Engineer: The target is a DUF5675 domain-containing protein from Bacteroidota: MKLELIRTYFPNGTNGTIFLNGKILCYSIELPWHNNLSRISCIPEGTYELRKRYSPKYKWHLLLNNVPNRQLILIHVANDAKKELKGCIAPVSLLTAEGKGLESRIALKKINAIVFPELDQNKSRTPPSTSGTITSFLTIKS

The starting nanobody, numbered sequentially along its chain, is: QVQLVESGGGLVQAGGSLRLSCAASGSIFDIVSMGWYRQAPGKQRELVAAIFPLGLINYADSVKGRFTLSRDNAKNTVYLQMNSLKPEDTAVYYCNVRQRERYWGQGTQVTVSS

Backbone model:
Amino acid sequence: MKLELIRTYFPNGTNGTIFLNGKILCYSIELPWHNNLSRISCIPEGTYELRKRYSPKYKWHLLLNNVPNRQLILIHVANDAKKELKGCIAPVSLLTAEGKGLESRIALKKINAIVFPELDQNKSRTPPSTSGTITSFLTIKS
Amino acid sequence: QVQLVESGGGLVQAGGSLRLSCAASGSIFDIVSMGWYRQAPGKQRELVAAIFPLGLINYADSVKGRFTLSRDNAKNTVYLQMNSLKPEDTAVYYCNVRQRERYWGQGTQVTVSS
């Protein structure tokens, strides 16, 4: 499965459009680009494997694997990037301003509803086949 | 597929004005941005102005206050009003539409004489 995030960088936030197989699925907000500095920058452009992760705070959620010099880059809810994000990506249903949007929970449910079933197939009771391993990616570019 | 039709370029004296237009047709949906880039001889292509969803607009610093980008959503057309033109604005101006892919117009020459 290929998710693509097409970014536009602004001084006060980074806005994005998330495509699934060439069609818009939802939008996104992130921090501005500040040279990948932890807790103040959005992450570098690139292709990242998505992994399903559990925590008591967020329950099941998506983690971006192998982000250069960053840890725990998640896809989670936020409507205001500067107030609520420290490098993570927040899907939104509607963009309202630089780094701001609405209905993040609804957009996150859309993404999780598509990606979680793909990742859950790797945990089938039948022995997984290496040729049958399902991997989901997020490609971030501008 | 998206087709772009540019118009409005030409020769103008310094201090003058031109208005560029770019009409987009074809599979016009899911637009990320529309706008204008320019390329002077021997230079790299550079952003002039682009409009994004909800009317957010980026301008190159060199054109702020002189150029105004606007959009007619009903016609899928963007307009670039260029005022107080300088010889340094001489370039080929390219319309750009960004969806998942990038689409370019053929370019229109703008020449500003001193």

What is the site like?

Analyst: It lies mostly on target strands, where hydrophobic Ile6, Phe10, Phe19, Ile24, Leu94 and Leu95 mix with polar Glu4, Thr8 and Lys141. Every structure and outcome here is a prediction, with no measured affinity behind it. The starting nanobody, our first working design, has no reliable pose on the target.

Engineer: Take aspartate 30 to asparagine in CDR1 with phenylalanine 52 to isoleucine in CDR2, neither having known contacts. Is it correct that this variant outperforms the start?

Analyst: No, it is predicted to underperform. It also lacks a settled pose, so contacts cannot explain why.

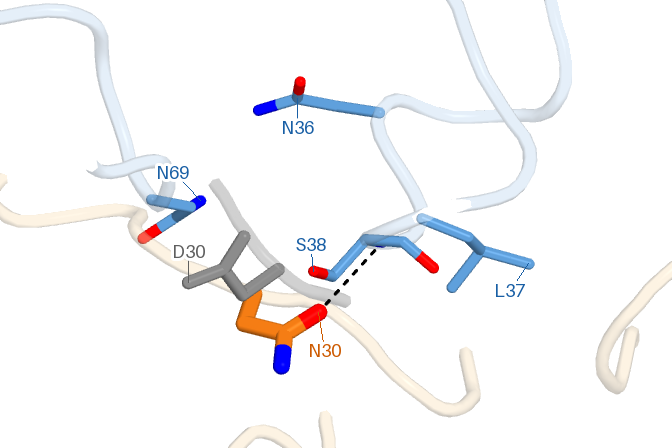
Aspartate 30 to asparagine near target Asn36, Leu37 and Ser38, with the old binder overlaid on the new pose, the old side chain gray, the new orange and target residues blue. The close-ups each come from a single predicted structure, whose polar contacts are dashed; the discussion ignores those that don't recur across predictions.

Engineer: With phenylalanine 52 to threonine and leucine 56 to valine, both in the unplaced CDR2, is binding tightened or loosened?

Analyst: Loosened, by the look of the prediction. Both mutations shrink hydrophobic side chains, but with the pose still uncertain, neither can be blamed. The start stays.

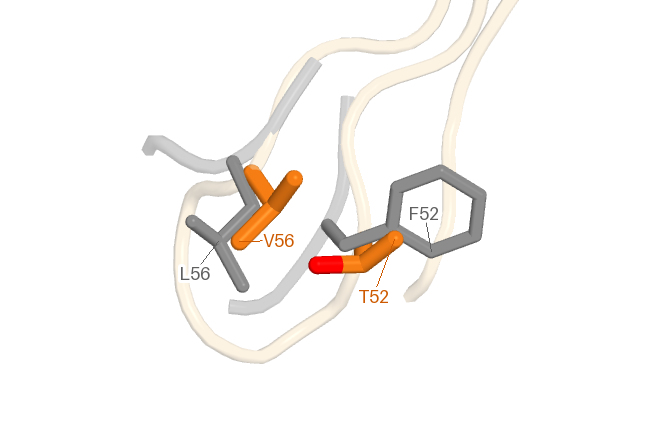
Phenylalanine 52 to threonine and leucine 56 to valine, with the old binder overlaid on the new pose and no target residue close enough to draw.

Engineer: Serine 33 in CDR1 has no established partner either. Does serine 33 to aspartate give a stronger binder?

Analyst: Yes, far stronger in the model, and it becomes the working design. A credible pose appears, yet Asp33 only grazes target Thr8. That hardly explains the gain; perhaps the aspartate shapes the binding loops.

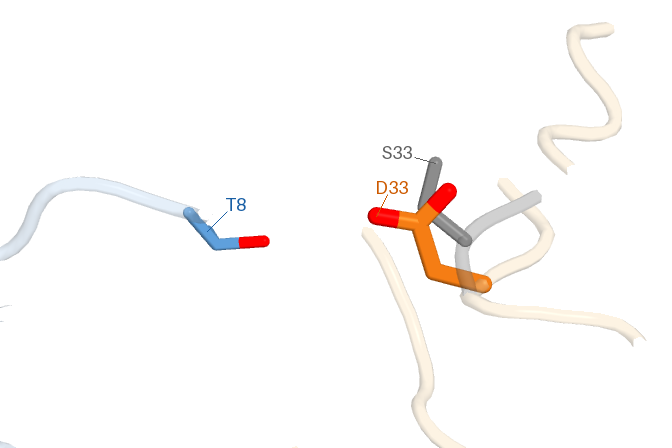
Serine 33 to aspartate, with target Thr8.

Engineer: In that pose, Leu54 in CDR2 rests against target Leu94. Does leucine 54 to tyrosine tend to improve or spoil binding?

Analyst: It tends to improve predicted binding, so we keep it. Tyr54 lies against target Leu95 instead. A longer side chain with a polar tip may suit this spot, where hydrophobic and polar groups are both within reach.

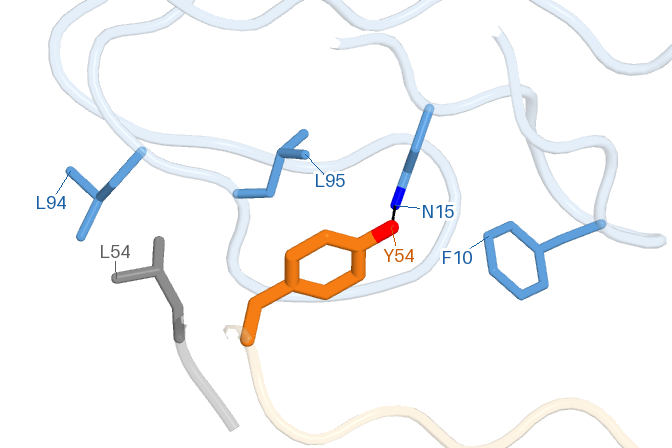
Leucine 54 to tyrosine, with target Phe10, Asn15, Leu94 and Leu95.

Engineer: Next is tyrosine 54 to phenylalanine with leucine 56 to glutamine. Tyr54 touches target Leu95, and Leu56 covers target Phe10, Ala97 and Glu98. Would I be correct that this outperforms the working design?

Analyst: No, it is computed to underperform badly. Phe54 still meets Leu95, but Gln56 only brushes the leucine's partners, and the nanobody's Asp30 loses a hydrogen bond to the backbone of target Ile24. The missing hydroxyl, the thinner packing or both could be responsible.

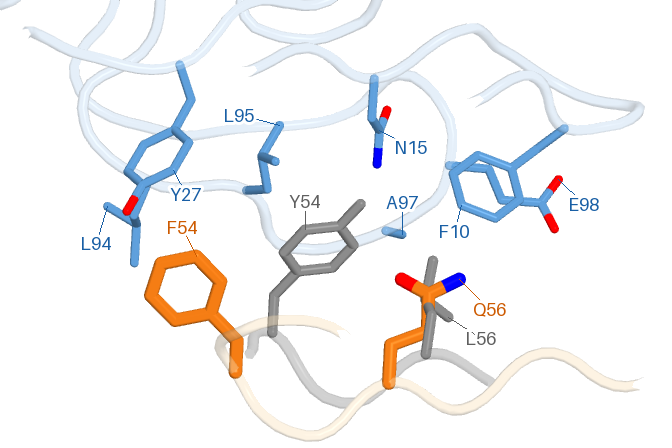
Tyrosine 54 to phenylalanine and leucine 56 to glutamine, with target Phe10, Asn15, Leu95, Ala97 and Glu98.

Engineer: Does tyrosine 54 to isoleucine alone, again at the contact with target Leu95, tighten or loosen binding?

Analyst: It looks looser in the model, so tyrosine stays. Ile54 contacts target Leu95 and Ala97, but the distant Asp30 hydrogen bond disappears again. Hydrophobic contact here seems insufficient by itself.

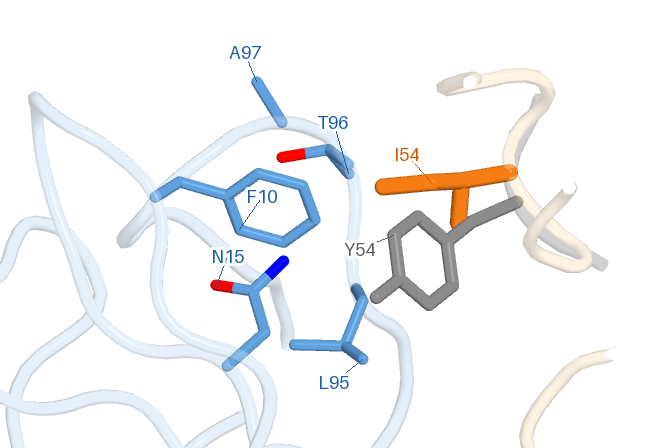
Tyrosine 54 to isoleucine, with target Phe10, Asn15, Leu95 and Ala97.

Engineer: In CDR3, Arg98 lies on target Ile6 and hydrogen bonds to Thr8 and the Arg7 backbone, while Arg102 grazes target Ser142. Is arginine 98 to glutamine with arginine 102 to glutamine a stronger binder?

Analyst: No, it is predicted to be much weaker, with no dependable pose. Arg98 has more contacts to lose, and shorter glutamine may not reach them, but the pair leaves the blame unresolved.

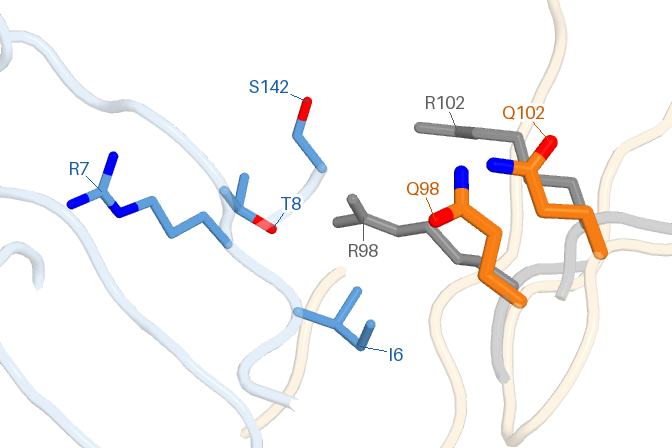
Arginines 98 and 102 to glutamine, overlaid on the earlier pose, with target Ile6, Arg7, Thr8 and Ser142.

Engineer: Phe52 sits against target Thr8 and Phe10, and Leu56 against Phe10, Ala97 and Glu98. Does phenylalanine 52 to tyrosine with leucine 56 to phenylalanine improve or spoil binding?

Analyst: It tends to spoil modelled binding. Tyr52 keeps both partners, but Phe56 retains only Phe10, and the Asp30 hydrogen bond goes. The added bulk may shift the nanobody.

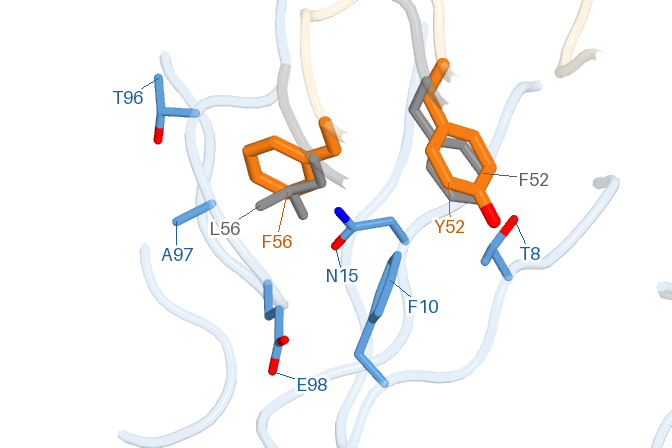
Phenylalanine 52 to tyrosine and leucine 56 to phenylalanine, with target Thr8, Phe10, Ala97 and Glu98.

Engineer: Consider phenylalanine 52 to serine, at that Thr8 and Phe10 contact, with glutamine 99 to valine in CDR3, where the glutamine skims target Ile6 and Phe19. Is it correct to say this outperforms the working design?

Analyst: No, it falls far short in the prediction and has no trustworthy pose. Serine probably cannot replace the ring's packing, though valine may contribute to the loss.

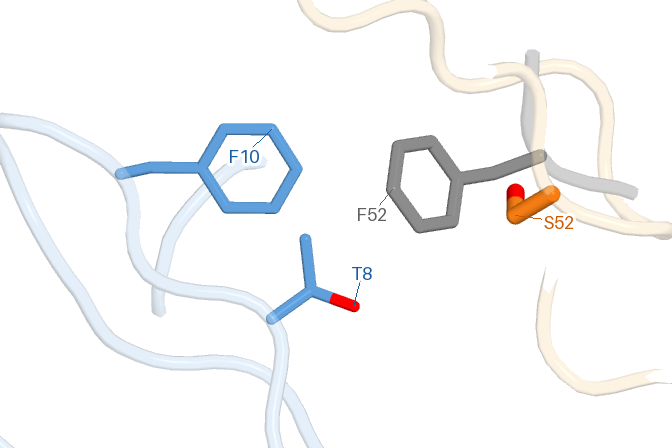
Phenylalanine 52 to serine, with target Thr8 and Phe10.

Engineer: Asp30 nestles against target Lys23 and Ile24 while bonding to the Ile24 backbone. With aspartate 30 to tyrosine, is binding tightened or loosened?

Analyst: Greatly loosened, going by the model, and the pose becomes uncertain. A short carboxylate can accept a backbone hydrogen bond and complement a nearby lysine, which a large neutral ring probably cannot match.

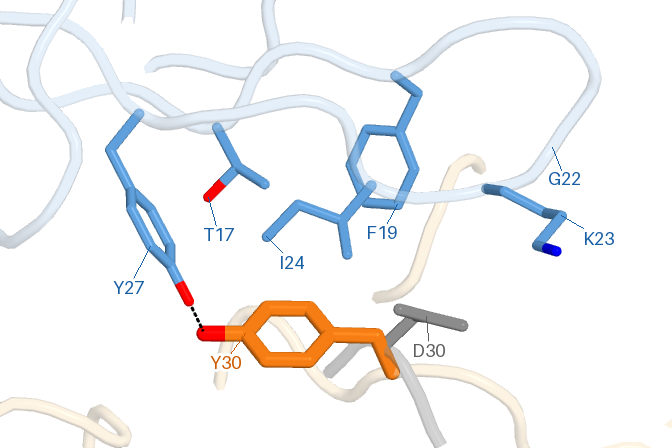
Aspartate 30 to tyrosine, with target Phe19, Lys23 and Ile24.

Engineer: Gln99 skims target Ile6 and Phe19, and Glu101, also in CDR3, skims target Lys141. Does glutamine 99 to lysine with glutamate 101 to tyrosine bind more strongly?

Analyst: Yes, it is predicted to be stronger, and both mutations join the working design. The new side chains touch the same partners just as lightly, so contacts explain neither the gain nor which mutation supplies it.

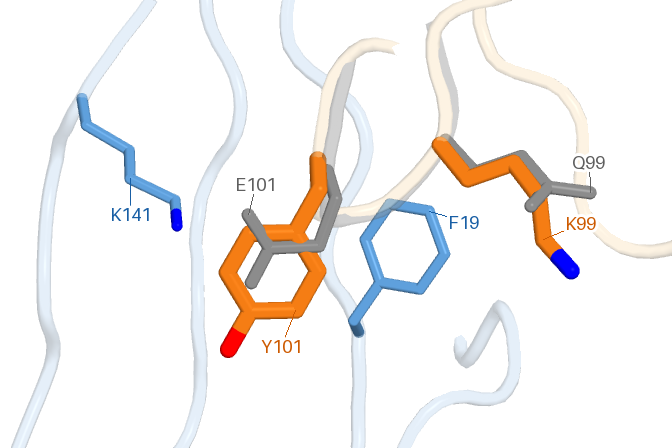
Glutamine 99 to lysine and glutamate 101 to tyrosine, with target Phe19 and Lys141.

Engineer: Tyr54 now hydrogen bonds to target Asn15 besides touching Leu95, and Arg98 still holds target Ile6, Arg7 and Thr8. Does tyrosine 54 to methionine with arginine 98 to tyrosine tend to improve or spoil binding?

Analyst: It spoils predicted binding severely, leaving no firm pose. Methionine lacks the hydroxyl, and tyrosine lacks arginine's several hydrogen bond donors. Either loss could matter.

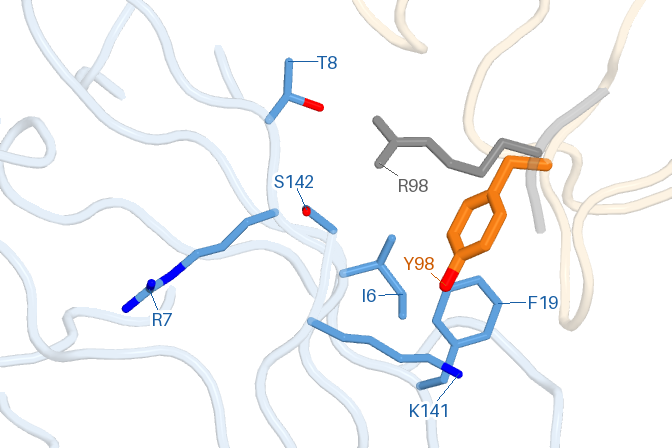
Arginine 98 to tyrosine, overlaid on the earlier pose, with target Ile6, Arg7 and Thr8.

Engineer: Now take tyrosine 54 to arginine, at the Asn15 and Leu95 contact, with arginine 100 to asparagine. Arg100 in CDR3 forms a salt bridge with target Glu4, leans on Phe19 and Gly22, and bonds through its backbone to Lys141. Is it correct that this outperforms the working design?

Analyst: Correct, it does in the prediction, and both are carried forward. Arg54 lies along target Leu94 and hydrogen bonds to the Leu95 backbone, plausibly another good use of a long, polar-tipped side chain. Asn100 hydrogen bonds to Glu4 and keeps Phe19 and the Lys141 bond, so the salt bridge appears dispensable. Neither mutation can take sole credit.

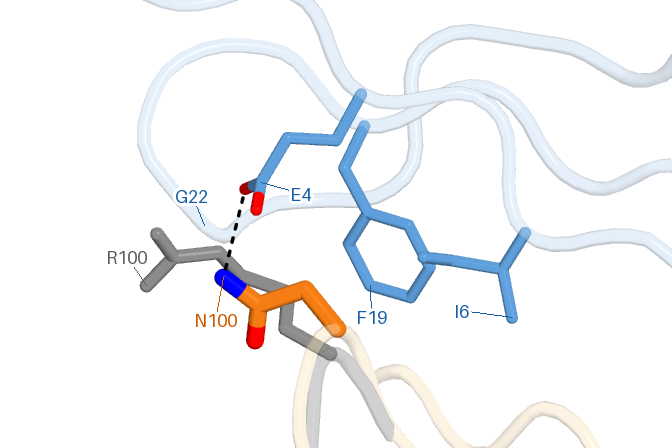
Arginine 100 to asparagine, with target Glu4, Ile6, Phe19 and Gly22.

Engineer: Asp30 still meets target Lys23 and Ile24, and Arg98 target Ile6, Arg7 and Thr8. With aspartate 30 to histidine and arginine 98 to glutamate, is binding tightened or loosened?

Analyst: Sharply loosened, as modelled, with no convincing pose. Glutamate cannot donate arginine's hydrogen bonds, and histidine removes the negative charge near Lys23, so both are suspects.

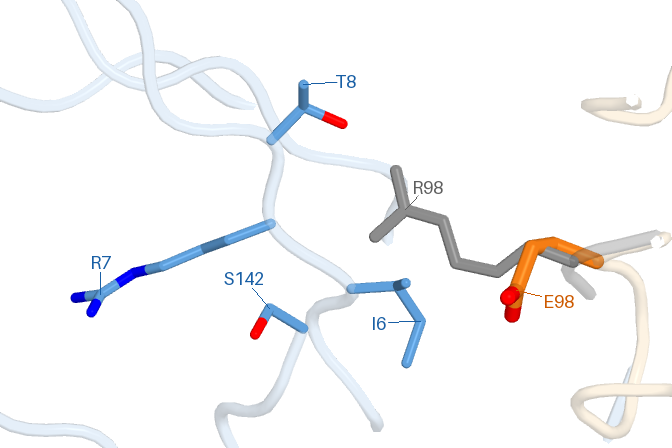
Arginine 98 to glutamate, overlaid on the earlier pose, with target Ile6, Arg7 and Thr8.

Engineer: Is aspartate 30 to lysine with aspartate 33 to tryptophan a stronger binder? Asp30 has those same partners, while Asp33 has no lasting target contact.

Analyst: No, it is expected to be far weaker and cannot be placed reliably. Lys30 may repel target Lys23, and tryptophan may undo Asp33's apparently indirect benefit.

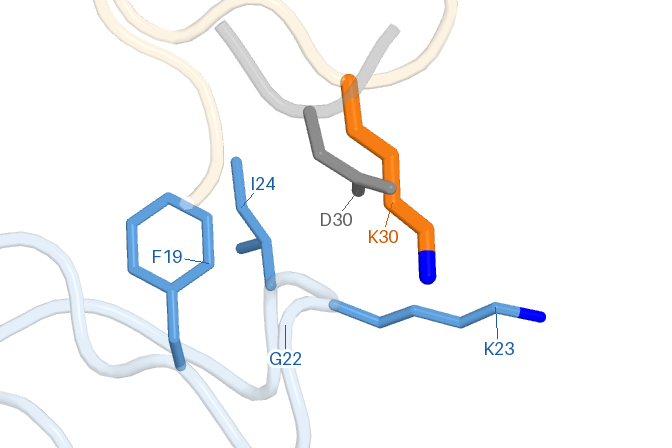
Aspartate 30 to lysine, overlaid on the earlier pose, with target Phe19, Gly22, Lys23 and Ile24.

Engineer: Does aspartate 30 to phenylalanine alone, beside target Lys23 and Ile24, improve or spoil binding?

Analyst: It badly spoils computed binding, and the pose is again unresolved. As with tyrosine, a ring seems a poor substitute for a compact hydrogen bond acceptor.

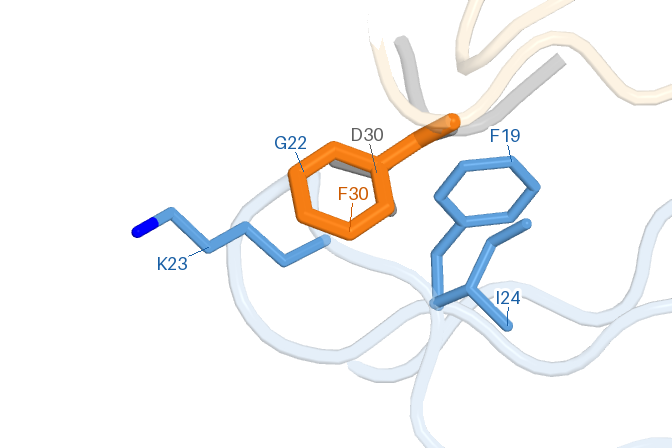
Aspartate 30 to phenylalanine, overlaid on the earlier pose, with target Phe19, Lys23 and Ile24.

Engineer: Which design comes out best?

Analyst: The one combining Asp33, Arg54, Lys99, Asn100 and Tyr101. It has a confidently modelled interface and is predicted to bind far better than the start: QVQLVESGGGLVQAGGSLRLSCAASGSIFDIVDMGWYRQAPGKQRELVAAIFPRGLINYADSVKGRFTLSRDNAKNTVYLQMNSLKPEDTAVYYCNVRKNYRYWGQGTQVTVSS

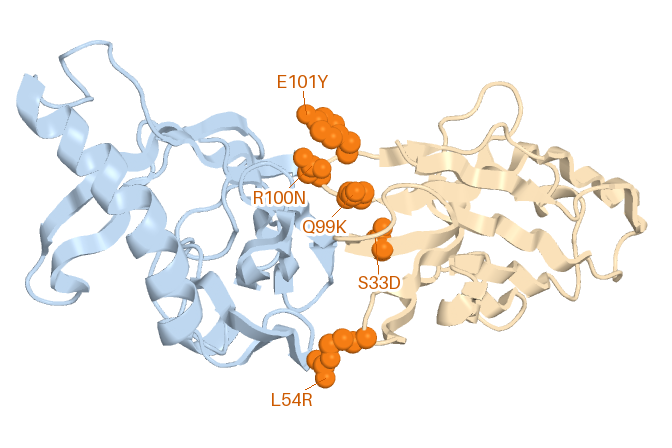
The final complex, with the target pale blue, the nanobody pale orange and side chains that differ from the start as orange spheres.

Engineer: So what does this target want from a binder?

Analyst: The predictions favor hydrophobic packing bordered by hydrogen bonds, often to the target's backbone. In CDR1, they favor a small acidic residue at 30 for target Ile24, and aspartate at 33 despite its scant contact. Val32, never varied, covers target Ile6, Thr17 and Phe19.

In CDR2, Phe52 and Asn58 lie against target Phe10, leucine fares best at 56, and position 54 seems to prefer a long, polar-tipped side chain by target Leu94 and Leu95. In CDR3, Arg98 engages target Ile6, Arg7 and Thr8, while Asn100, Tyr101 and Arg102 hydrogen bond to target Glu4, Lys2 and the Ser142 backbone, respectively.

The predictions argue most clearly against aromatic rings at 30, and also against isoleucine at 54. Replacing Phe52, Leu56 or Arg98 looks risky too, though that evidence comes only from paired mutations.